# Nanobody substitutions against a CdiI C-terminal domain-containing protein

The site on this CdiI C-terminal domain-containing protein posed a problem of mixed chemistry. Hydrophobic side chains and arginines lay along its strands, among many acidic residues. Covering such a surface displaces water from charged and polar groups as well as from nonpolar ones, and a binder has to make up that cost.

Target sequence: MYKFNLTENGMGSIQIDDFKEFFESDLSYWSKEMYEAHWLKASEEVEAGNSVSFITSITEPDSSNFIRSWSCYSINGELIFQERILFLDDLESSFNLKEPHKNIESYESVSEDGDKISEWLTRA

Starting binder, a 116-residue nanobody (VHH): EVQLVESGGGQVETGGSLRLSCQASGSLSGYKRFAWFRQRPGKEREFVATIKIVDNSPTYGSSVKGRFTISRDNAKSTVYLQMNSLKPEDTAVYYCYAKIGGRESWGQGTQVTVSS

All structures and binding changes were predicted computationally, and none was confirmed by measurement. Residues were numbered sequentially along each chain, without an antibody numbering scheme. Every substitution was in the binder, and each variant was built on the running best and compared with it.

## CDR3 and CDR1

The modeled complex suggested that I100H, in CDR3, left binding to the target about the same as in the starting design. The starting nanobody had no reliable placement on the target, so no contacts could be assigned to its I100. The new histidine only grazed target D113, which may have been too marginal a contact to matter. The starting design remained the running best.

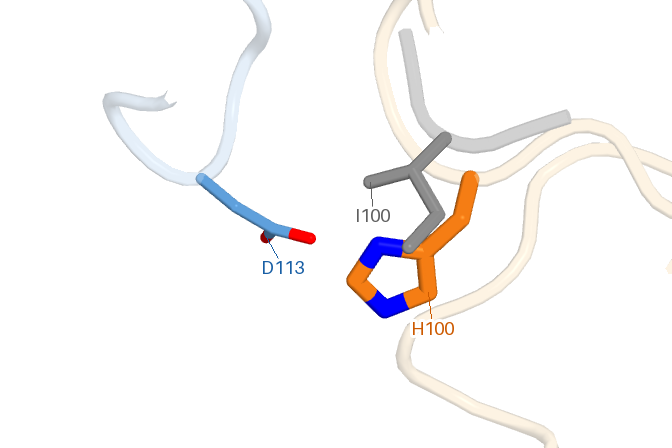
I100H beside target D113, with the old side chain in gray, the new one in orange and the target in blue. Only one of the repeated predictions is pictured each time, with dashes for its possible hydrogen bonds; the text counts only contacts that most of the models share.

R33M+A35L+I100V, spanning CDR1 and CDR3, was predicted to be unfavorable for binding. It removed a positive charge at binder position 33, added bulk at 35 and shortened the side chain at 100. Neither the variant nor its parent could be placed with confidence, so contacts could not explain the decline, and no single substitution could be blamed.

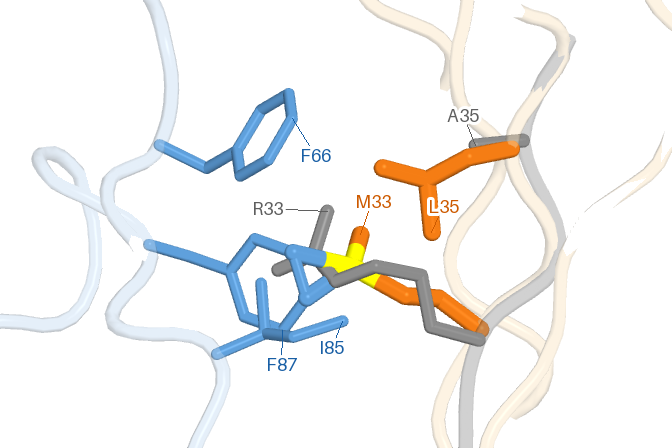
R33M+A35L with target F66, I85 and F87, the old binder laid onto the new pose.

With R33M alone, the modeled complex seemed more loosely bound than the running best. Again there was no dependable binding geometry to inspect. Methionine kept a long, flexible side chain but lacked the charge and hydrogen-bond donors of arginine, which plausibly mattered against so acidic a target. The binder kept R33.

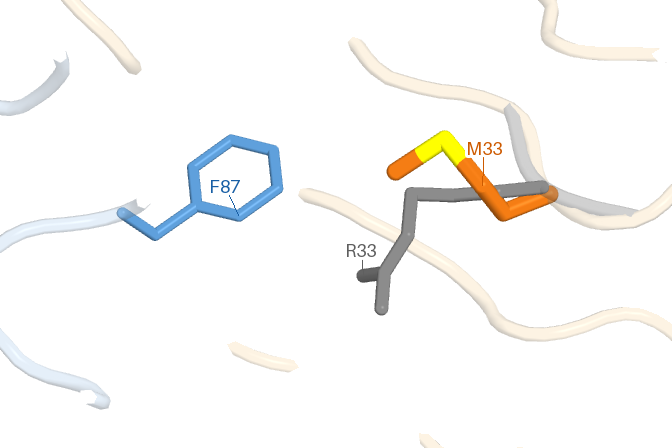
R33M near target F87, with the old binder superimposed on the new pose.

## CDR3 along the target strand, and CDR2

The G102A variant, altered in CDR3, showed better predicted binding. The binder now took a defined position, with its A102 resting against target R84 and E108. The added methyl group offered a small packing surface, and replacing glycine may also have reduced the flexibility of the loop. This variant became the running best.

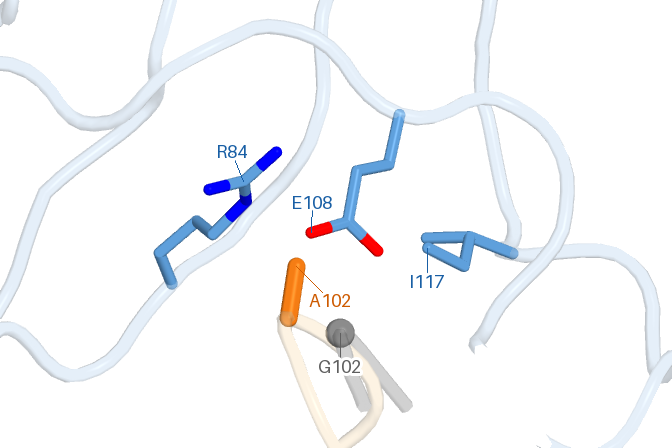
G102A among target R84, E108 and I117.

Relative to the running best, P58I+A102T+E104Q made the computed interaction much stronger. In CDR3, where alanine had only packed, T102 made a backbone hydrogen bond to target R84, lay against target E105 and hydrogen-bonded to the backbone of target S106. Binder E104 had touched target R84 and I85 and bonded to the I85 backbone. Q104 kept that bond and the R84 packing, and also bonded to the backbone of target E83. An amide can donate as well as accept hydrogen bonds, so it probably suited this strand better than a carboxylate. Position 58, in CDR2, made no lasting contact before or after.

The binder also shifted on the target. Its E44 gained a salt bridge with target R68, and its K99 traded a bond to the target I85 backbone for a salt bridge with target D90, while approaching the like charge of target R84. Contacts from binder E1 to target D115 and from binder I100 to target D113 disappeared. The gain could not be assigned to one substitution, and all three were carried forward.

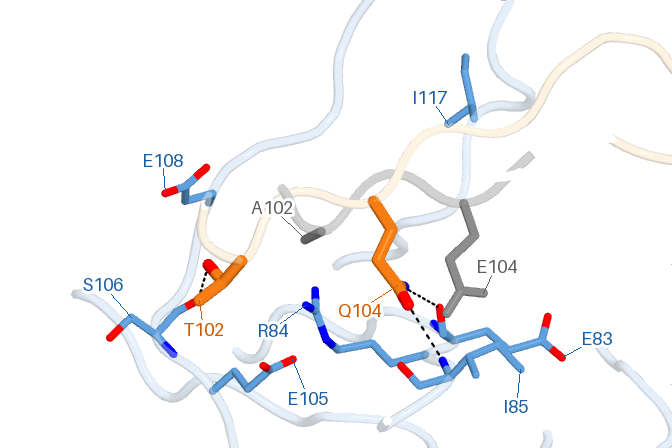
A102T+E104Q with target E83, R84, I85, E105 and S106.

If given T50W+Q104Y, the nanobody was expected to be a far looser partner for the target. Binder T50, in CDR2, had rested on target F87, and binder Q104 had bonded to the backbone of target E83 and I85. With large aromatic rings at both positions, no reliable complex emerged. Crowding and loss of the amide were both plausible causes, and the pair was dropped.

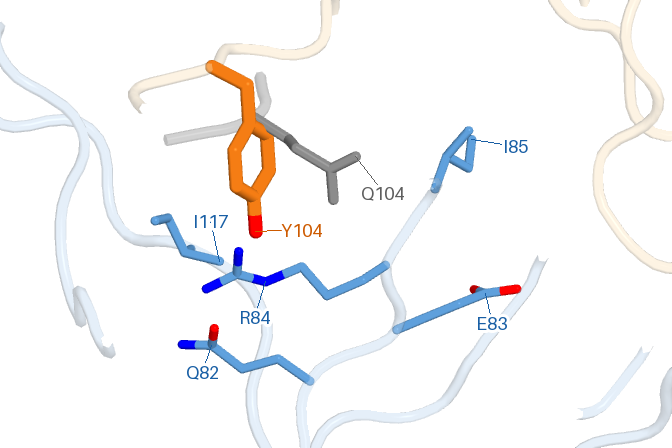
Q104Y with target Q82, E83, R84, I85 and I117.

Modeling suggested that V54I, in CDR2, did not appreciably change binding. Neither valine nor isoleucine kept up a contact with the target, so the extra carbon apparently had nothing to bury itself against. The running best retained V54.

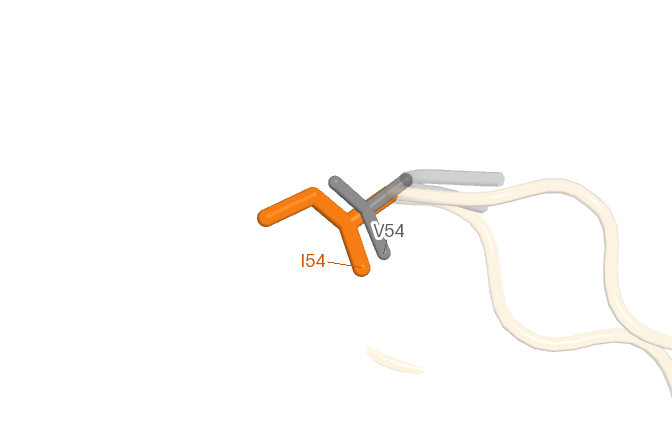
V54I, with no target residue near enough to be drawn.

## CDR3 beside the acidic loop

T102I was computed to be unfavorable for binding. Isoleucine preserved the backbone hydrogen bond to target R84 but lost the bond to the target S106 backbone, and its packing moved from target E105 to Y107 and E108. Elsewhere, binder F47 picked up a contact with target N65. Since threonine and isoleucine are both beta-branched, the comparison pointed to the hydroxyl, or the smaller size, as the advantage of threonine. T102 stayed.

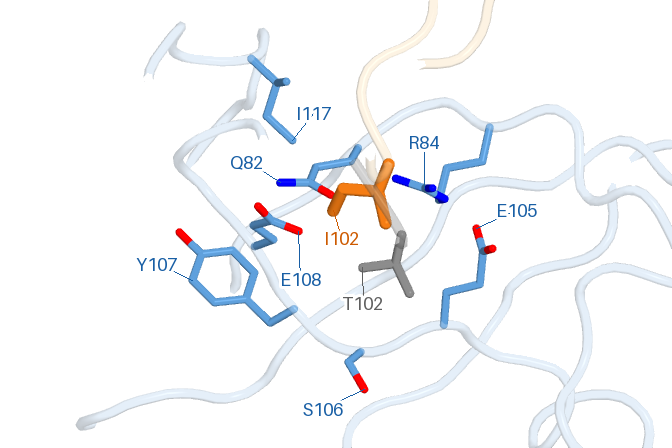
T102I with target R84, E105, S106, Y107 and E108.

The K52H+R103W variant showed much poorer predicted binding. In CDR2, K52 had formed a salt bridge with target D89, whereas the shorter, mostly neutral histidine merely brushed target D90. In CDR3, R103 had only skimmed target E108, S109 and S111, and tryptophan settled against target S111 and I117. Binder F47 also reached target N65, binder T102 bonded to target E108, and binder K99 no longer sat near target R84. The lost salt bridge may have outweighed these apparent gains, although neither substitution was tested alone. Both were discarded.

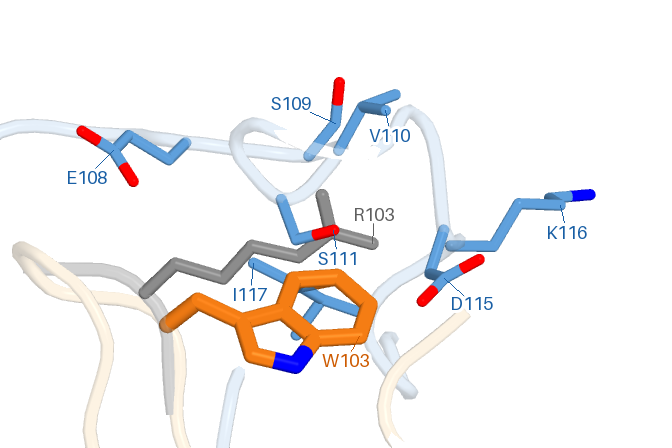
R103W with target E108, S109, V110, S111 and I117.

Compared with the running best, G30S+G101R made the modeled interaction stronger. Binder G101 had no persistent partner, but arginine at this CDR3 position reached target E108 and formed a salt bridge. Binder R103 gained a backbone hydrogen bond to the same glutamate, and binder K52 added a bond to the backbone of target D89. Position 30, in CDR1, had no stable contact as either glycine or serine. The new charge pair was a plausible explanation, though an indirect effect of G30S could not be excluded. Both substitutions entered the running best.

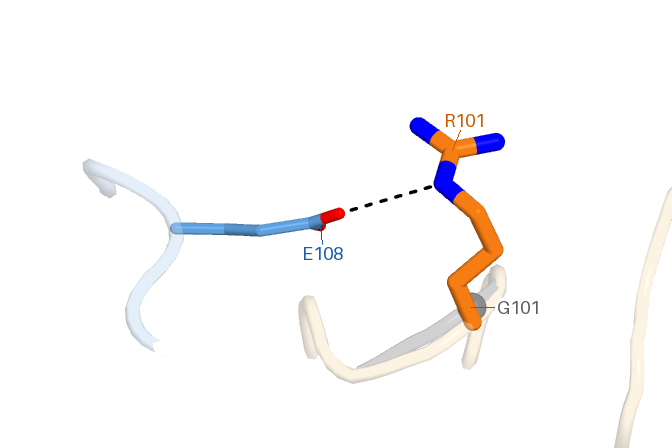
G101R beside target E108.

## The face opposite target D89 and D90

With R33V+K99S engineered in, the binder was predicted to become a much looser partner. In CDR1, R33 had lain against target F87 and formed salt bridges with target D89 and D90. In CDR3, K99 had paired with target D90 and E105. The variant could not be placed reliably and was set aside. Short, neutral side chains presumably could not replace this charge network, even though serine removed the like charge near target R84.

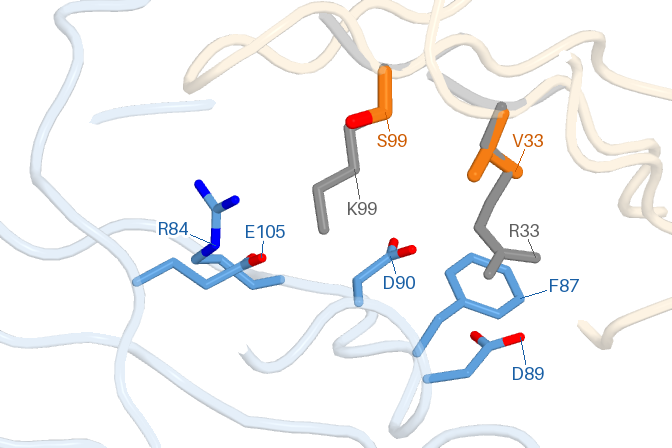
R33V+K99S laid onto the earlier design's pose, with target R84, F87, D89, D90 and E105.

The model suggested that K32A+R33K+K99D greatly loosened binding. Binder K32, in CDR1, had leaned on target D90 and bonded to its backbone, alongside the salt bridges of binder R33 and K99. No trustworthy arrangement remained. Alanine removed a charge, lysine kept one but lacked the broad guanidinium group, and aspartate put a negative charge where target D90 and E105 had been partners. Repulsion was a likely contributor, but the effects could not be separated, and none of the substitutions was kept.

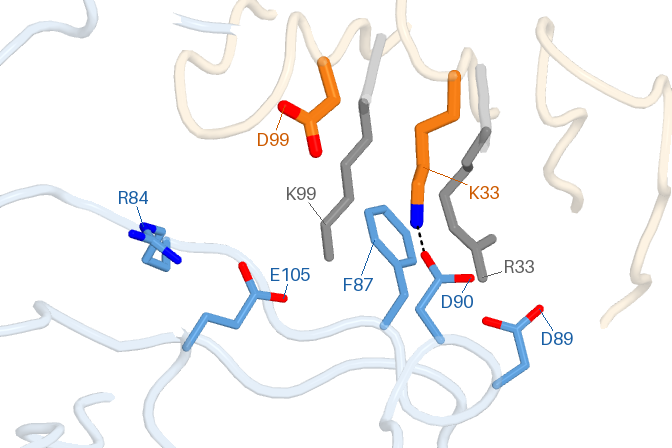
R33K+K99D with target R84, F87, D89, D90 and E105.

R33L+K52Y+Q104E was strongly unfavorable in the prediction. It removed the binder cations that had paired with target D89, along with the amide that had bonded to the backbone of target E83 and I85. The variant had no well-defined binding mode and was dropped. Each substitution made the binder more negative, which probably suited the acidic surface poorly.

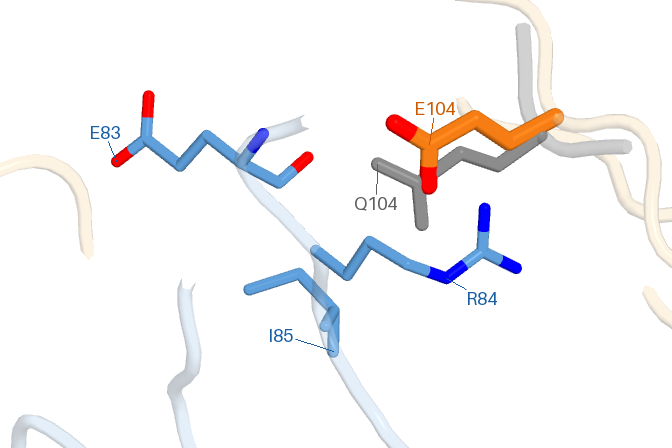
Q104E with target E83, R84 and I85, the variant superimposed on the earlier design's pose.

## The target strand and its surroundings

With T59A+Y97E, the computed complex seemed far more loosely bound. Binder T59, in CDR2, had touched target N65, while Y97, at the base of CDR3, had covered target I85 and F87. The variant's position on the target was uncertain. A carboxylate would be costly to bury against those hydrophobic side chains, although the smaller residue at 59 might also have contributed. The running best was unchanged.

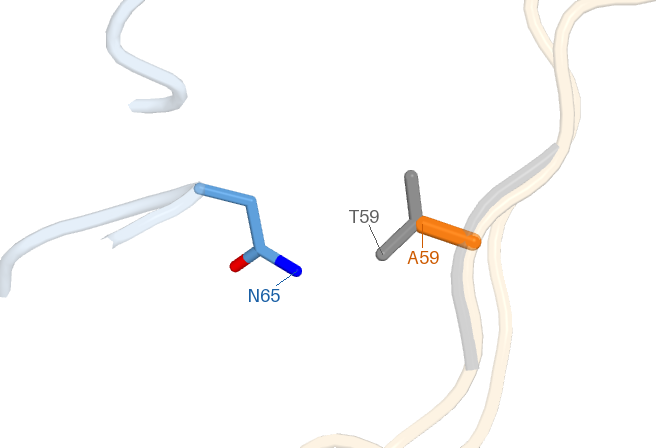
T59A near target N65, with the variant laid onto the earlier design's pose.

The single Q104E variant showed much poorer predicted binding. Glutamine had bonded to the backbone of target E83 and I85 and packed against target R84, but with glutamate the binder no longer docked convincingly. The two residues are nearly the same shape, which implicated the lost hydrogen-bond donor or the added charge. Glutamate had been accommodated in the earlier G102A design, but in a different pose and without the bond to target E83. Q104 was retained.

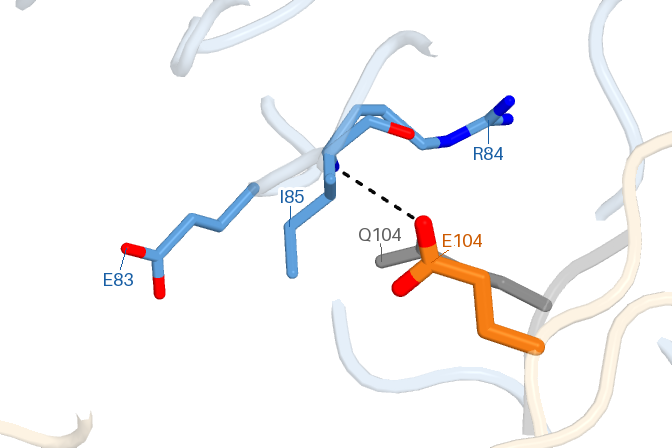
Q104E beside target E83, R84 and I85.

Relative to the running best, T102G made the predicted interaction much weaker. Glycine kept the backbone hydrogen bond to target R84 but lost the packing against target E105 and S106 and the bond to the S106 backbone. Neighboring binder R103 also lost its bond to target E108. New packing of binder F37 on target F66 and binder Q104 on target I85 did not compensate, nor did separation of binder K99 from target R84. Threonine, which was kept, appeared both to grip the target loop and to steady CDR3.

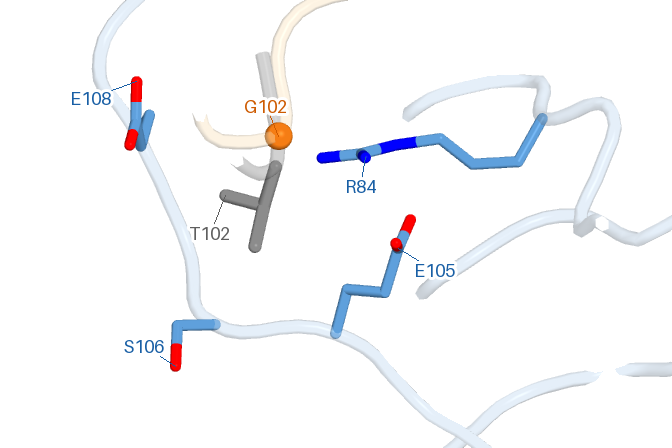
T102G with target R84, E105, S106 and E108.

Given Y97I, the nanobody was expected to be a far looser partner. Tyrosine had packed against target I85 and F87, whereas isoleucine held no consistent contact. Binder Q104 lost its bond to the target E83 backbone, and binder E44 its packing on target R68. Binder A35 met target F87, binder T102 bonded to target E108 and binder K99 moved clear of target R84, but these changes were not enough. Hydrophobicity alone apparently could not replace the reach and flat face of the ring, and Y97 stayed.

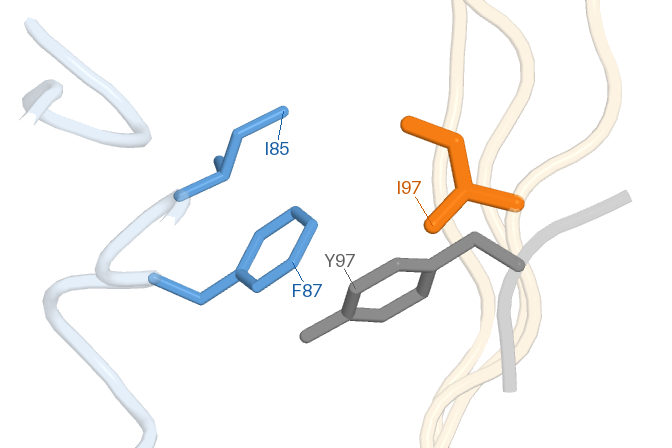
Y97I with target I85 and F87.

## The whole interface

The best design overall carried G30S+P58I+G101R+G102T+E104Q relative to the start. It was predicted to bind far better than the starting nanobody, and its interface was modeled with confidence.

Final sequence: EVQLVESGGGQVETGGSLRLSCQASGSLSSYKRFAWFRQRPGKEREFVATIKIVDNSITYGSSVKGRFTISRDNAKSTVYLQMNSLKPEDTAVYYCYAKIRTRQSWGQGTQVTVSS

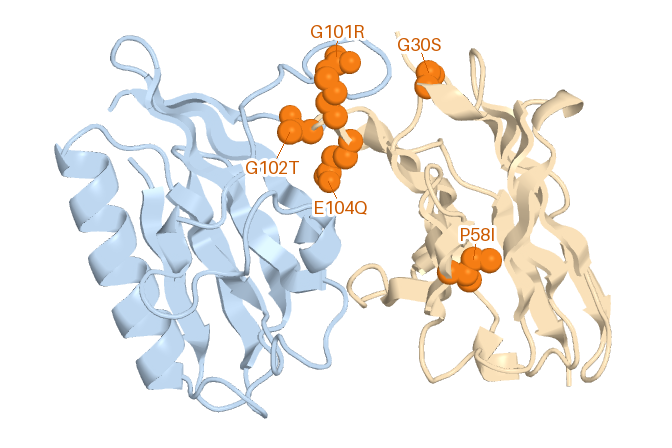
The final complex, with the target in pale blue, the binder in pale orange and the side chains that differ from the start as orange spheres.

The predictions favored a hydrophobic center surrounded by well-matched polar groups. Binder F37, T50, Y97 and W106 covered the patch formed by target I85 and F87, while framework K43 and E44 paired with target E24 and R68, respectively. Single substitutions gave the clearest preferences: an aromatic side chain at binder position 97, a small hydroxyl-bearing one at 102, a neutral amide at 104 to engage the target backbone, and arginine over methionine at 33.

They also favored long, positive side chains facing target D89, D90, E105 and E108, supplied by binder K32, R33, K52, K99 and R101. Except for R33, that evidence came from combined substitutions. The changes to avoid, on these predictions, were neutralizing or reversing those charges, placing an acid at 104 or probably at 97, trading the ring at 97 for isoleucine, and replacing threonine at 102 with glycine or isoleucine.